# A minibinder against V-type ATP synthase subunit F

Our starting design is a 90-residue minibinder that lays its first strand and its helix against the target, subunit F of a V-type ATP synthase from Eubacteriales.

Starting binder: SIIIIMKIEFELKKGSRIEIIIKLLRNEDGDFELDVKAYFYENKDGKLKLKLRYEERVSYRDDDDDDEDDFRDDYRDIIADAIIELAKKL

Target: MRYKIAAMGRPDEVFPFLQIGIDTFAPEGGNALSRQVAGLVKEGYALFFVSQDCLAKNPALLSSYDHHPSVTIVPIPGLVSEQSLGLERIQSMVEKALGQNIL

The predicted pose of the binder on its target:
């Protein structure tokens, strides 16, 4: 079975995905984003790379698809600064683990 | 021995394709191994040619009975990470 991939964000955020041949989209604002994603799901898109800024402004999008059987929403990682993002990622995972263990 | 095999294909623009093969194995030492292979095939003039590959193998220590359930929860992230790694190579 073949699925389609969408990348949603500003041109600089989605450019690496565009280069490999992934369909890219400018995210619609506000409540229209959820309708945009739902429409793309009906067209056969199953994996969505979405900019972190867009997800921060629309947190319900992630929760709406958390348990969806076939659709996955993934934050676009820091493609602009991989070294800096990598360190923050490691620190965040350690801090989360310590907080869960203490609490 | 092989516990789970997953093969997933993504359709890309101009007839290009990503194929991802994920295997969960149990080795002779009782540890779990996760074998991830991702392939980008570029469509040039109607022919698919392997252009990029990403391969990773990770061993997990057997620390509880629900490792199969952990794989089911993690495989989506594994797929997404593999695609990101392919995109970085371009």
């Amino acid at each position: 079975m073949r699925y389609k991939i969408a990348a949603m964000g500003r041109p600089d955020e989605v450019f690496p995905f565009l280069q490999i041949g992934i369909d890219t989209f400018a995210p619609e604002g506000g409540n229209a984003l959820s309708r945009q994603v739902a429409g793309l799901v009906k067209e056969g898109y199953a994996l969505f790379f979405v900019s972190q800024d867009c997800l921060a402004k629309n947190p319900a999008l992630l929760s709406s698809y958390d348990h969806h059987p076939s659709v996955t929403i993934v934050p676009i990682p820091g493609l602009v600064s991989e070294q800096s993002l990598g360190l923050e990622r490691i620190q965040s995972m350690v801090e989360k683990a310590l907080g869960q263990n203490i609490l | 021995s092989i516990i789970i095999i997953m093969k997933i294909e993504f359709e890309l623009k101009k007839g290009s394709r990503i194929e991802i093969i994920i295997k969960l194995l149990r080795n002779e030492d009782g540890d779990f191994e996760l074998d991830v292979k991702a392939y980008f095939y570029e469509n040039k003039d109607g022919k698919l040619k392997l252009k990029l590959r990403y391969e990773e193998r990770v061993s997990y220590r057997d620390d509880d009975d629900d490792d199969e359930d952990d794989f089911r929860d993690d495989y989506r992230d594994i797929i997404a990470d593999a695609i990101i790694e392919l995109a970085k190579k371009l």

The strand forms backbone hydrogen bonds with the target's Tyr3 and Gly21. Along it, binder Glu9 makes a salt bridge with target Arg2, and binder Phe10 rests against target Tyr3, Ile5 and Leu47. The helix brings Ala80, Ile83 and Ile84 to a hydrophobic patch formed by the target's Phe17, Phe49, Val74 and Pro77.

All structures and binding effects here are computed predictions, not experimental measurements. Each variant is built on and compared with the best design so far, called the template.

## The first strand and the helix face

How does changing binder Leu12 to His and Leu90 to Glu alter the interaction? The predicted interaction is greatly diminished, and no reliable pose emerges. In the template, these leucines touch the target's Gly21 and Ile22, and its Gln19 and Ile20, respectively. Polar replacements may suit that largely nonpolar stretch poorly, though either substitution could be responsible.

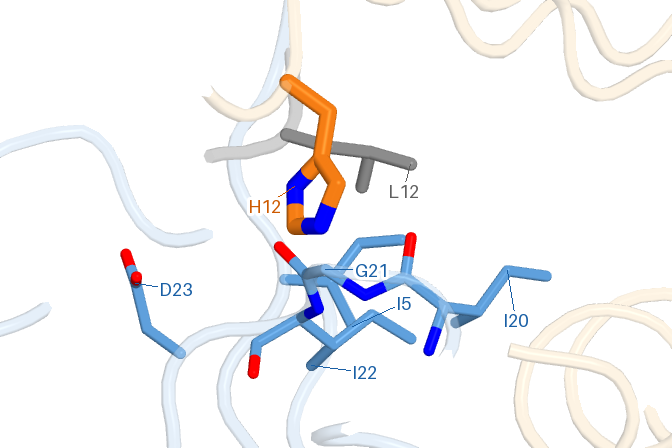
Leu12 to His, overlaid on the template's pose near target Ile20, Gly21 and Ile22, with the old side chain gray, the new one orange and target residues blue. These views use one predicted model apiece and draw its polar contacts as dashes; the text goes by what most predictions agree on, which may be fewer bonds.

Is Asp81 to Ser with Ile84 to Tyr an upgrade? Yes, a predicted upgrade, and both enter the template. Ser81 makes no lasting contact, while Tyr84 keeps the isoleucine's contacts with target Phe17 and Pro77 but leaves Phe49. The binder shifts, bringing Ala87 onto target Ile20 and breaking Arg76's hydrogen bond to target His68. An aromatic ring plausibly suits the phenylalanine and proline, although the serine may contribute too.

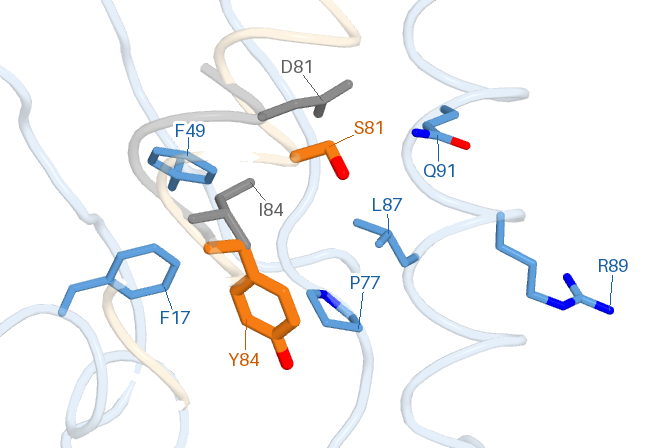
Ile84 to Tyr and Asp81 to Ser, with target Phe17, Phe49, Pro77 and Arg89.

With Ala80 to Phe and Leu86 to Asn, would the binder hold on more firmly? No, far less firmly by prediction, with no dependable placement. Ala80 sits against target Phe49 and Val74, whereas Leu86 only grazes target Ile20. A ring probably lacks room where the alanine's methyl fits.

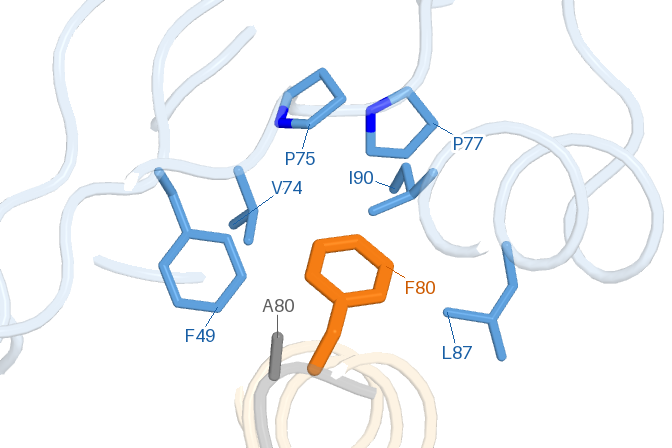
Ala80 to Phe, overlaid on the template's pose beside target Phe49 and Val74.

Do Glu9 to Gln, Phe10 to Trp and Phe40 to Leu weaken or strengthen binding? They sharply weaken modelled binding and leave the pose uncertain. Gln9 lacks the charge that pairs with target Arg2, Trp10 must fit where phenylalanine meets target Tyr3, Ile5 and Leu47, and Leu40 replaces a ring touching target Ile20. Crowding at position 10 is one possible cause.

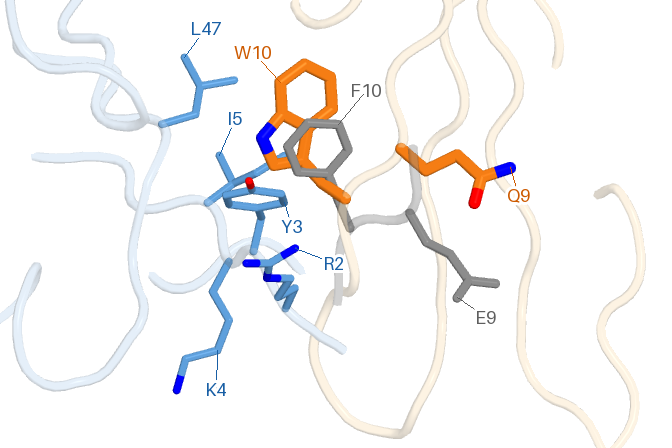
Phe10 to Trp and Glu9 to Gln, with target Arg2, Tyr3, Ile5 and Leu47.

What do Arg17 to Glu, Leu52 to His and Ala80 to Leu do to the interaction? It is predicted to be much diminished, with no convincing pose. Reversing Arg17's charge near target Arg2 looks favorable on paper, and Leu52 has no stable target contact to lose. Suspicion again falls on enlarging Ala80, without proof.

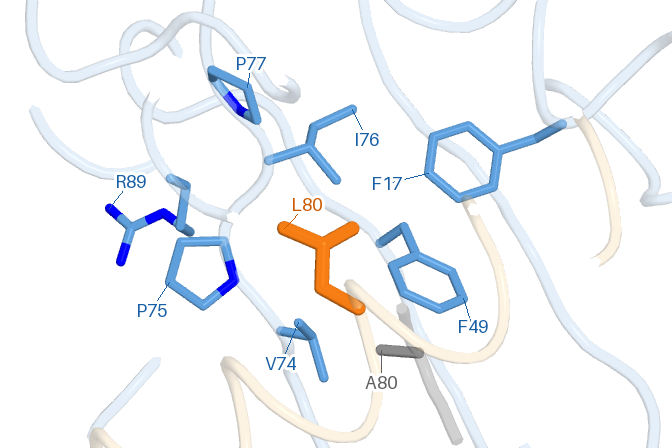
Ala80 to Leu, with target Phe17, Phe49 and Val74.

Are Glu9 to Trp, Ser81 to Phe and Tyr84 to Trp an improvement on the template? No, they are a computed downgrade. In a shifted pose, Phe81 reaches target Arg89 and Ile90, and Trp84 adds target Pro16 and Ile76. However, position 9 loses both its salt bridge to target Arg2 and its backbone bond to target Tyr3. Extra packing may not repay disturbed strand pairing.

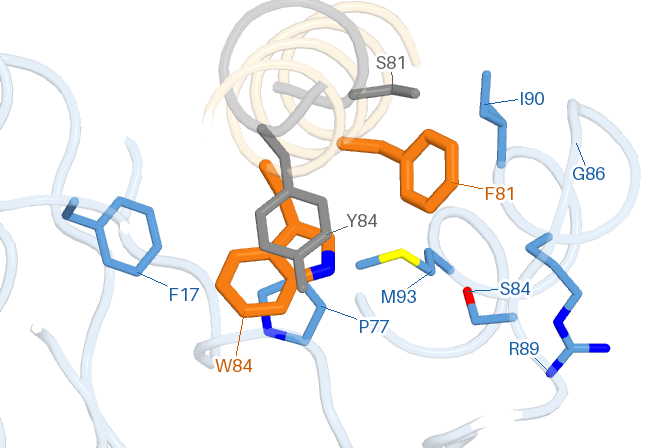
Tyr84 to Trp and Ser81 to Phe, with target Phe17, Pro77, Arg89 and Ile90.

## Around the target's Arg2, Phe17 and Ile20

Would Glu11 to Asp, Leu86 to Tyr and Lys88 to Met give a firmer hold? Yes, a far firmer predicted hold, and all three join the template. Asp11 keeps the backbone bond to target Tyr3 and adds a salt bridge to target Arg2. Tyr86 rests on target Ile20, which the leucine only brushed, and Met88 meets target Pro16 and Phe17, where the lysine had no lasting contact.

As the pose adjusts, binder Lys7, Arg76 and Ala87 engage target Met1, His68 and Phe17, respectively, while binder Phe40 and Ala80 leave target Ile20 and Phe49. Charge pairing and hydrophobic coverage may share the credit.

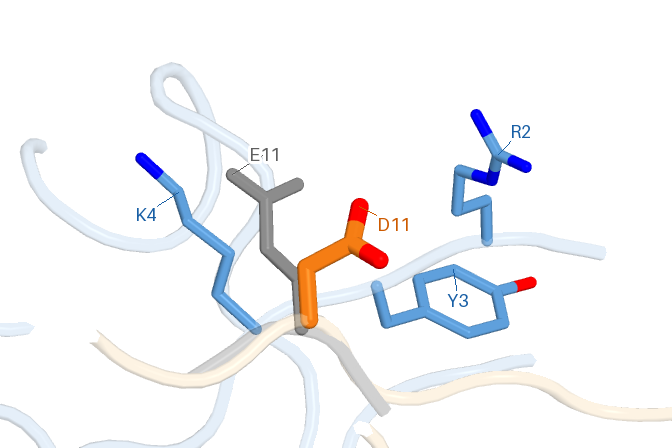
Glu11 to Asp, with target Arg2, Tyr3 and Lys4.

Is binding weaker or stronger with Phe10 to Gln and Tyr84 to Phe? Far weaker in the prediction, which cannot place the binder reliably. Glutamine removes the ring lying against target Tyr3, Ile5 and Leu47, while phenylalanine removes only a hydroxyl from the ring facing target Phe17 and Pro77. The first loss seems likelier to matter, but neither is tested alone.

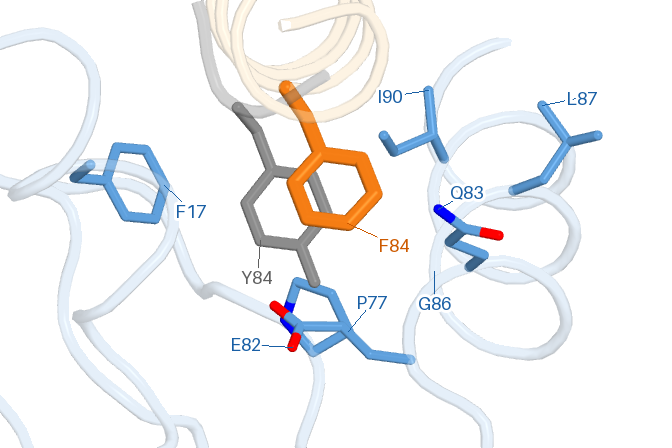
Tyr84 to Phe, with target Phe17 and Pro77.

How does the interaction respond to Arg72 to Tyr, Ile83 to Tyr and Glu85 to Gln? The modelled interaction falls steeply, and no trustworthy pose remains. Arg72 and Glu85 hardly engage the target, but Ile83 nestles against target Ile5 and Phe49, where tyrosine may be too long or too polar.

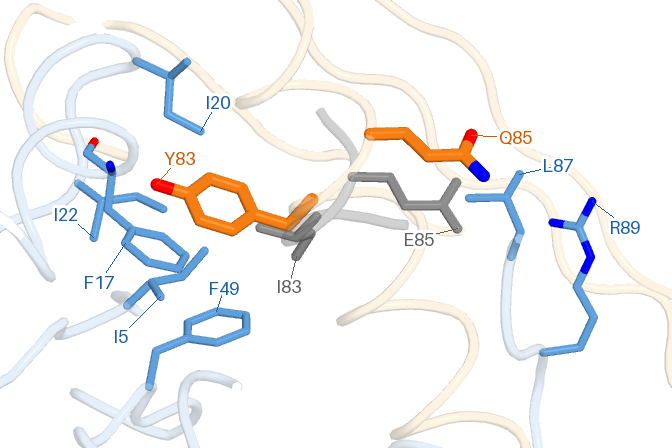
Ile83 to Tyr and Glu85 to Gln, overlaid on the template's pose near target Ile5, Phe17 and Phe49.

Do Lys7 to Leu, Asp11 to Leu and Tyr86 to Phe amount to an upgrade? No, a predicted downgrade. The backbone bonds survive, but Leu11 cannot form the salt bridge to target Arg2, and Phe86 only skims target Ile20. Binder Ala87 and Met88 also lose target Ile20 and Phe17, respectively. Renewed packing by binder Phe40 and Ala80 apparently fails to compensate.

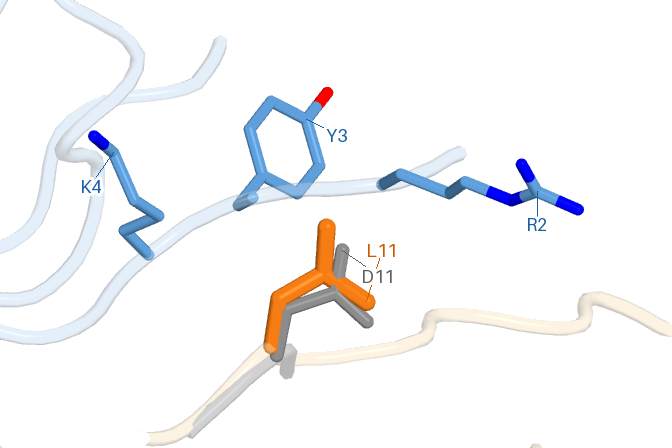
Asp11 to Leu, with target Arg2, Tyr3 and Lys4.

Would the binder grip more tightly with Ser81 to Tyr, Glu85 to Gly and Ala87 to Leu? No, its computed grip is much looser. Neither Tyr81 nor Gly85 settles on the target. Leu87 adds target Pro16, but the pose moves, parting binder Met88 from target Pro16 and Phe17, and binder Ile83 from target Ile5. The leucine may displace its neighbors, and glycine may destabilize the helix.

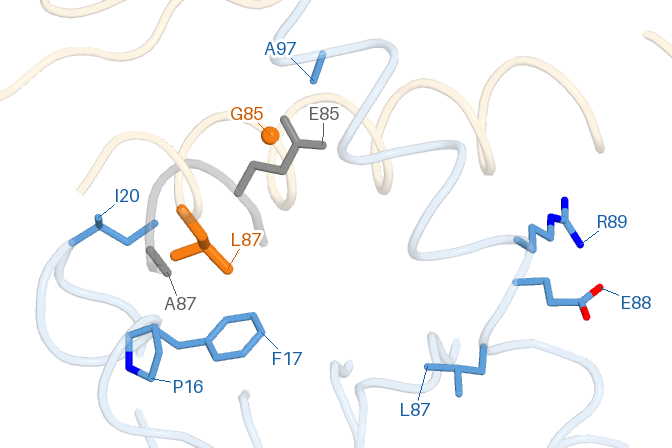
Ala87 to Leu and Glu85 to Gly, with target Pro16, Phe17 and Ile20.

## The two ends of the helix

Do Val58 to Ile, Ile78 to Val and Tyr86 to Trp strengthen or weaken binding? Neither; predicted binding is steady, so the template stays. Positions 58 and 78 make no regular target contact, and tryptophan covers target Ile20 as tyrosine does. Binder Ala80 regains target Phe49 while binder Leu90 leaves target Ile20, perhaps an even trade.

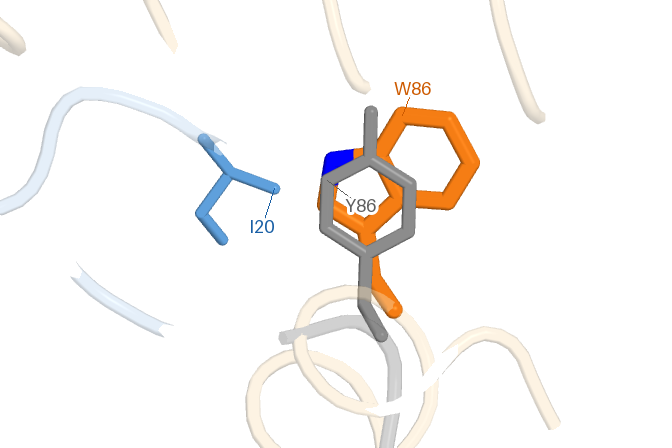
Tyr86 to Trp, with target Ile20.

How do Asp73 to Glu and Leu90 to Gln affect the interaction? They leave the modelled interaction about the same, and the template is unchanged. The pose shifts and Glu73 just reaches target Gln100. Gln90 lies against target Ile20 as leucine does, suggesting that this terminal position tolerates a neutral polar side chain.

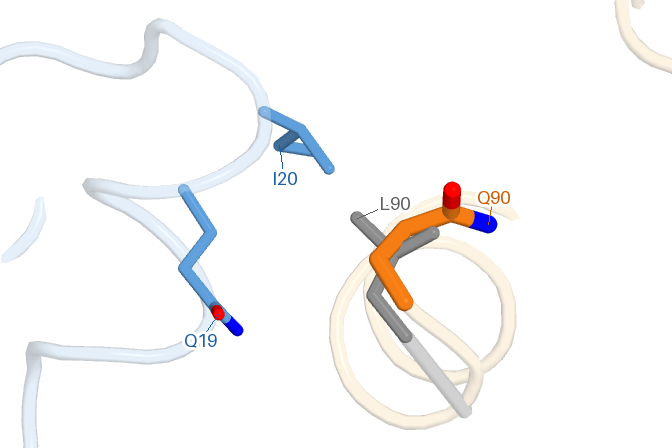
Leu90 to Gln, with target Gln19 and Ile20.

Is a variant with Asp66 to Val, Asp69 to Glu and Leu90 to Gln a step up? Yes, it is a predicted step up and becomes the template. Val66 stays clear of the target and Gln90 still touches target Ile20. Glu69, a methylene longer than aspartate, gains a hydrogen bond to target His67. That reach is the most visible explanation, though no variant isolates it.

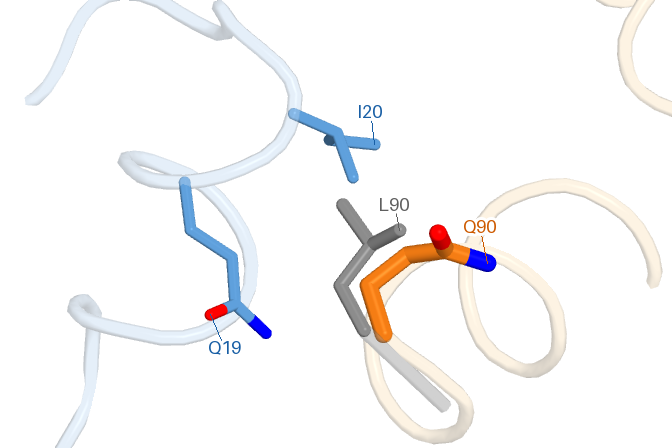
Leu90 to Gln, beside target Gln19 and Ile20.

Given Asp64 to Met, Asp70 to Arg and Glu85 to Ser, would the binder hold more firmly? No, it is expected to hold about as firmly as before, and the template stands. None of these positions contacts the target consistently before or after, which may be why even a charge reversal matters little.

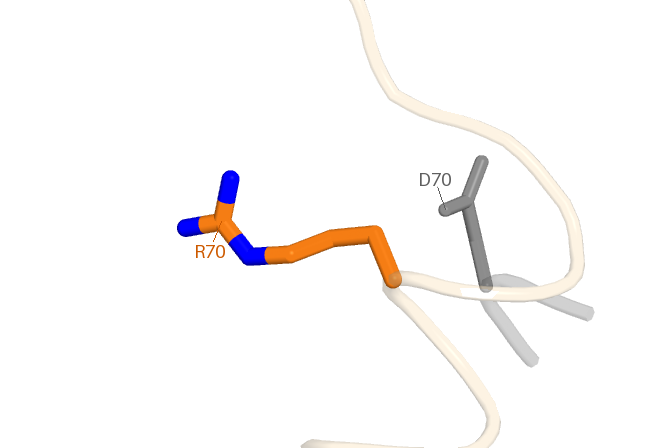
Asp70 to Arg, with no target residue near enough to draw.

## Acidic side chains of the strands, loop and helix

Does binding weaken or strengthen with Glu9 to Ile, Asp64 to Met and Asp77 to Leu? Neither; computed binding holds level, and none is kept. Ile9 gives up the salt bridge but still touches target Arg2 and keeps its backbone bonds to target Met1 and Tyr3. In a shifted pose, Met64 brushes target Ala97 and Leu77 gains target Ile90 and Met93. Gains and losses may cancel, or each may be small.

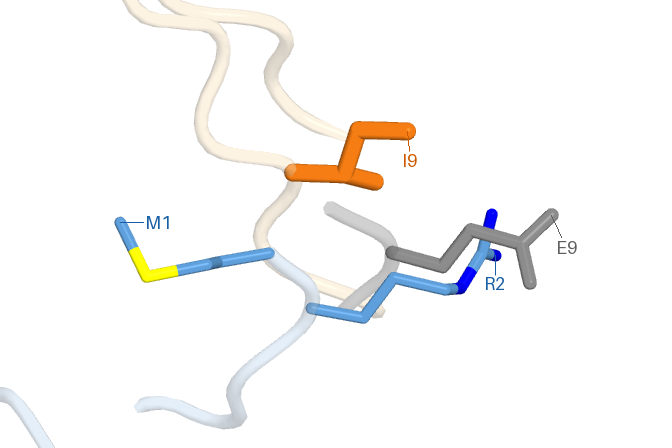
Glu9 to Ile, with target Met1 and Arg2.

What happens with just Glu9 to Ile and Asp77 to Leu? The predicted interaction is essentially unaltered, as is the template, so Met64 appears to add little. Ile9 again preserves strand pairing without the salt bridge. Leu77 now meets target Val94 and Glu95, and this change of partners suggests it has no well-defined pocket.

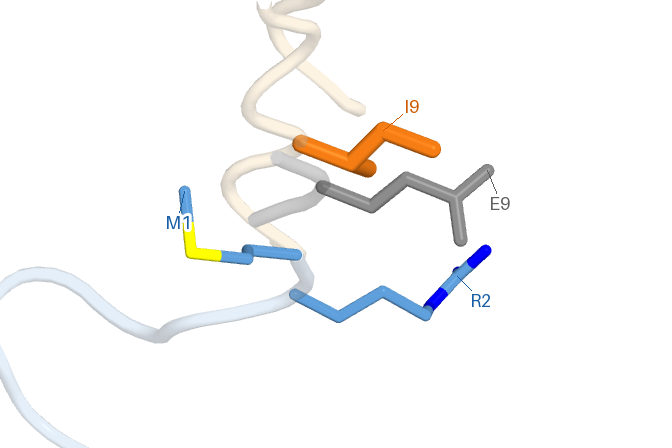
Glu9 to Ile, beside target Met1 and Arg2.

Is Glu42 to Lys with Asp73 to Glu an upgrade? No, the prediction is a sideways move, and neither is carried forward. At both positions, old and new side chains alike lack a persistent partner on the target.

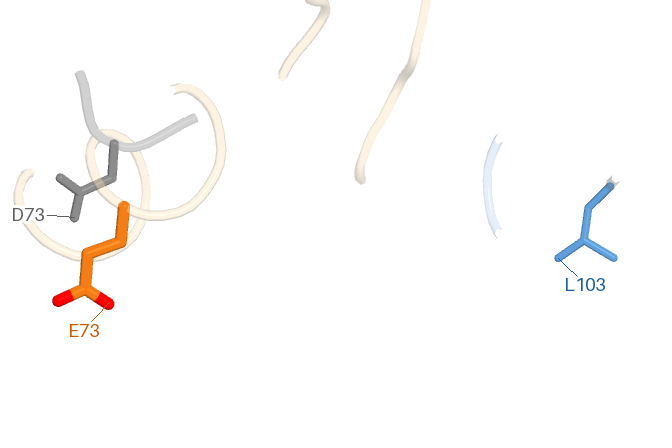
Asp73 to Glu, with target Leu103.

Would Glu9 to Ile, Asp64 to Met and Asp70 to Arg tighten the hold? No, the modelled hold is about as firm as before, and the template remains. Ile9 keeps its backbone bonds and loses the salt bridge to target Arg2, with no compensating contact from Met64 or Arg70. That bridge therefore seems dispensable here, perhaps because binder Asp11 pairs with the same arginine.

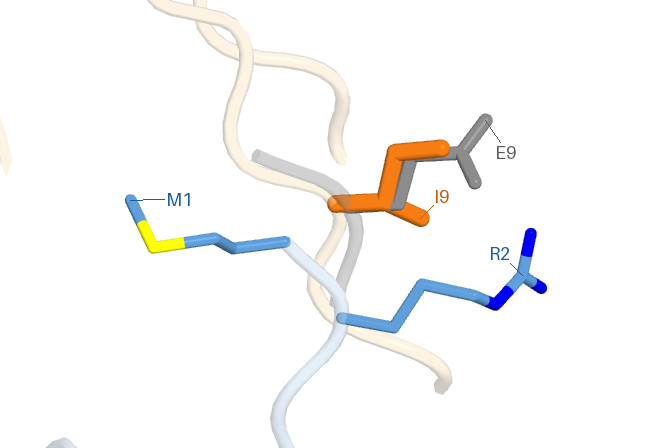
Glu9 to Ile, near target Met1 and Arg2.

## The whole interface

The best design carries Glu11 to Asp, Asp66 to Val, Asp69 to Glu, Asp81 to Ser, Ile84 to Tyr, Leu86 to Tyr, Lys88 to Met and Leu90 to Gln. It is predicted to bind far better than the starting design, with a confidently modelled interface.

Final binder: SIIIIMKIEFDLKKGSRIEIIIKLLRNEDGDFELDVKAYFYENKDGKLKLKLRYEERVSYRDDDDVDEEDFRDDYRDIIASAIYEYAMKQ

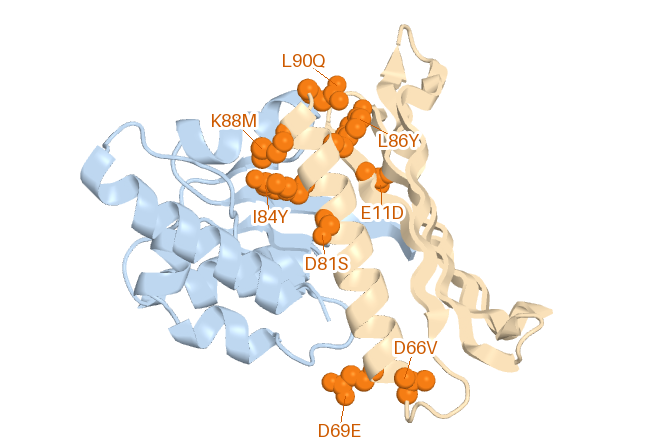
The final complex, with the target pale blue, the binder pale orange and side chains that differ from the start as orange spheres.

What, then, does this target want? The predictions favor a binder strand, positions 7 to 13, whose backbone pairs with target Met1, Tyr3 and Gly21. It carries phenylalanine at 10, leucine at 12, and aspartate at 11 facing target Arg2. Position 9 can lose its charge in this design while the pairing survives.

On the helix, they favor small alanines at 80 and 87, isoleucine at 83, tyrosine at 84 and methionine at 88 over the hydrophobic patch around target Phe17 and Phe49. Tyrosine or tryptophan at 86 covers target Ile20, while Glu69 and Arg76 hydrogen-bond to the target's His67 to Pro69 loop.

They disfavor variants that enlarge binder positions 80, 83 or 87, replace Phe10 or Leu12, or disturb strand pairing, and changes away from the interface offer little. Because the substitutions come in groups, each of these preferences remains an inference.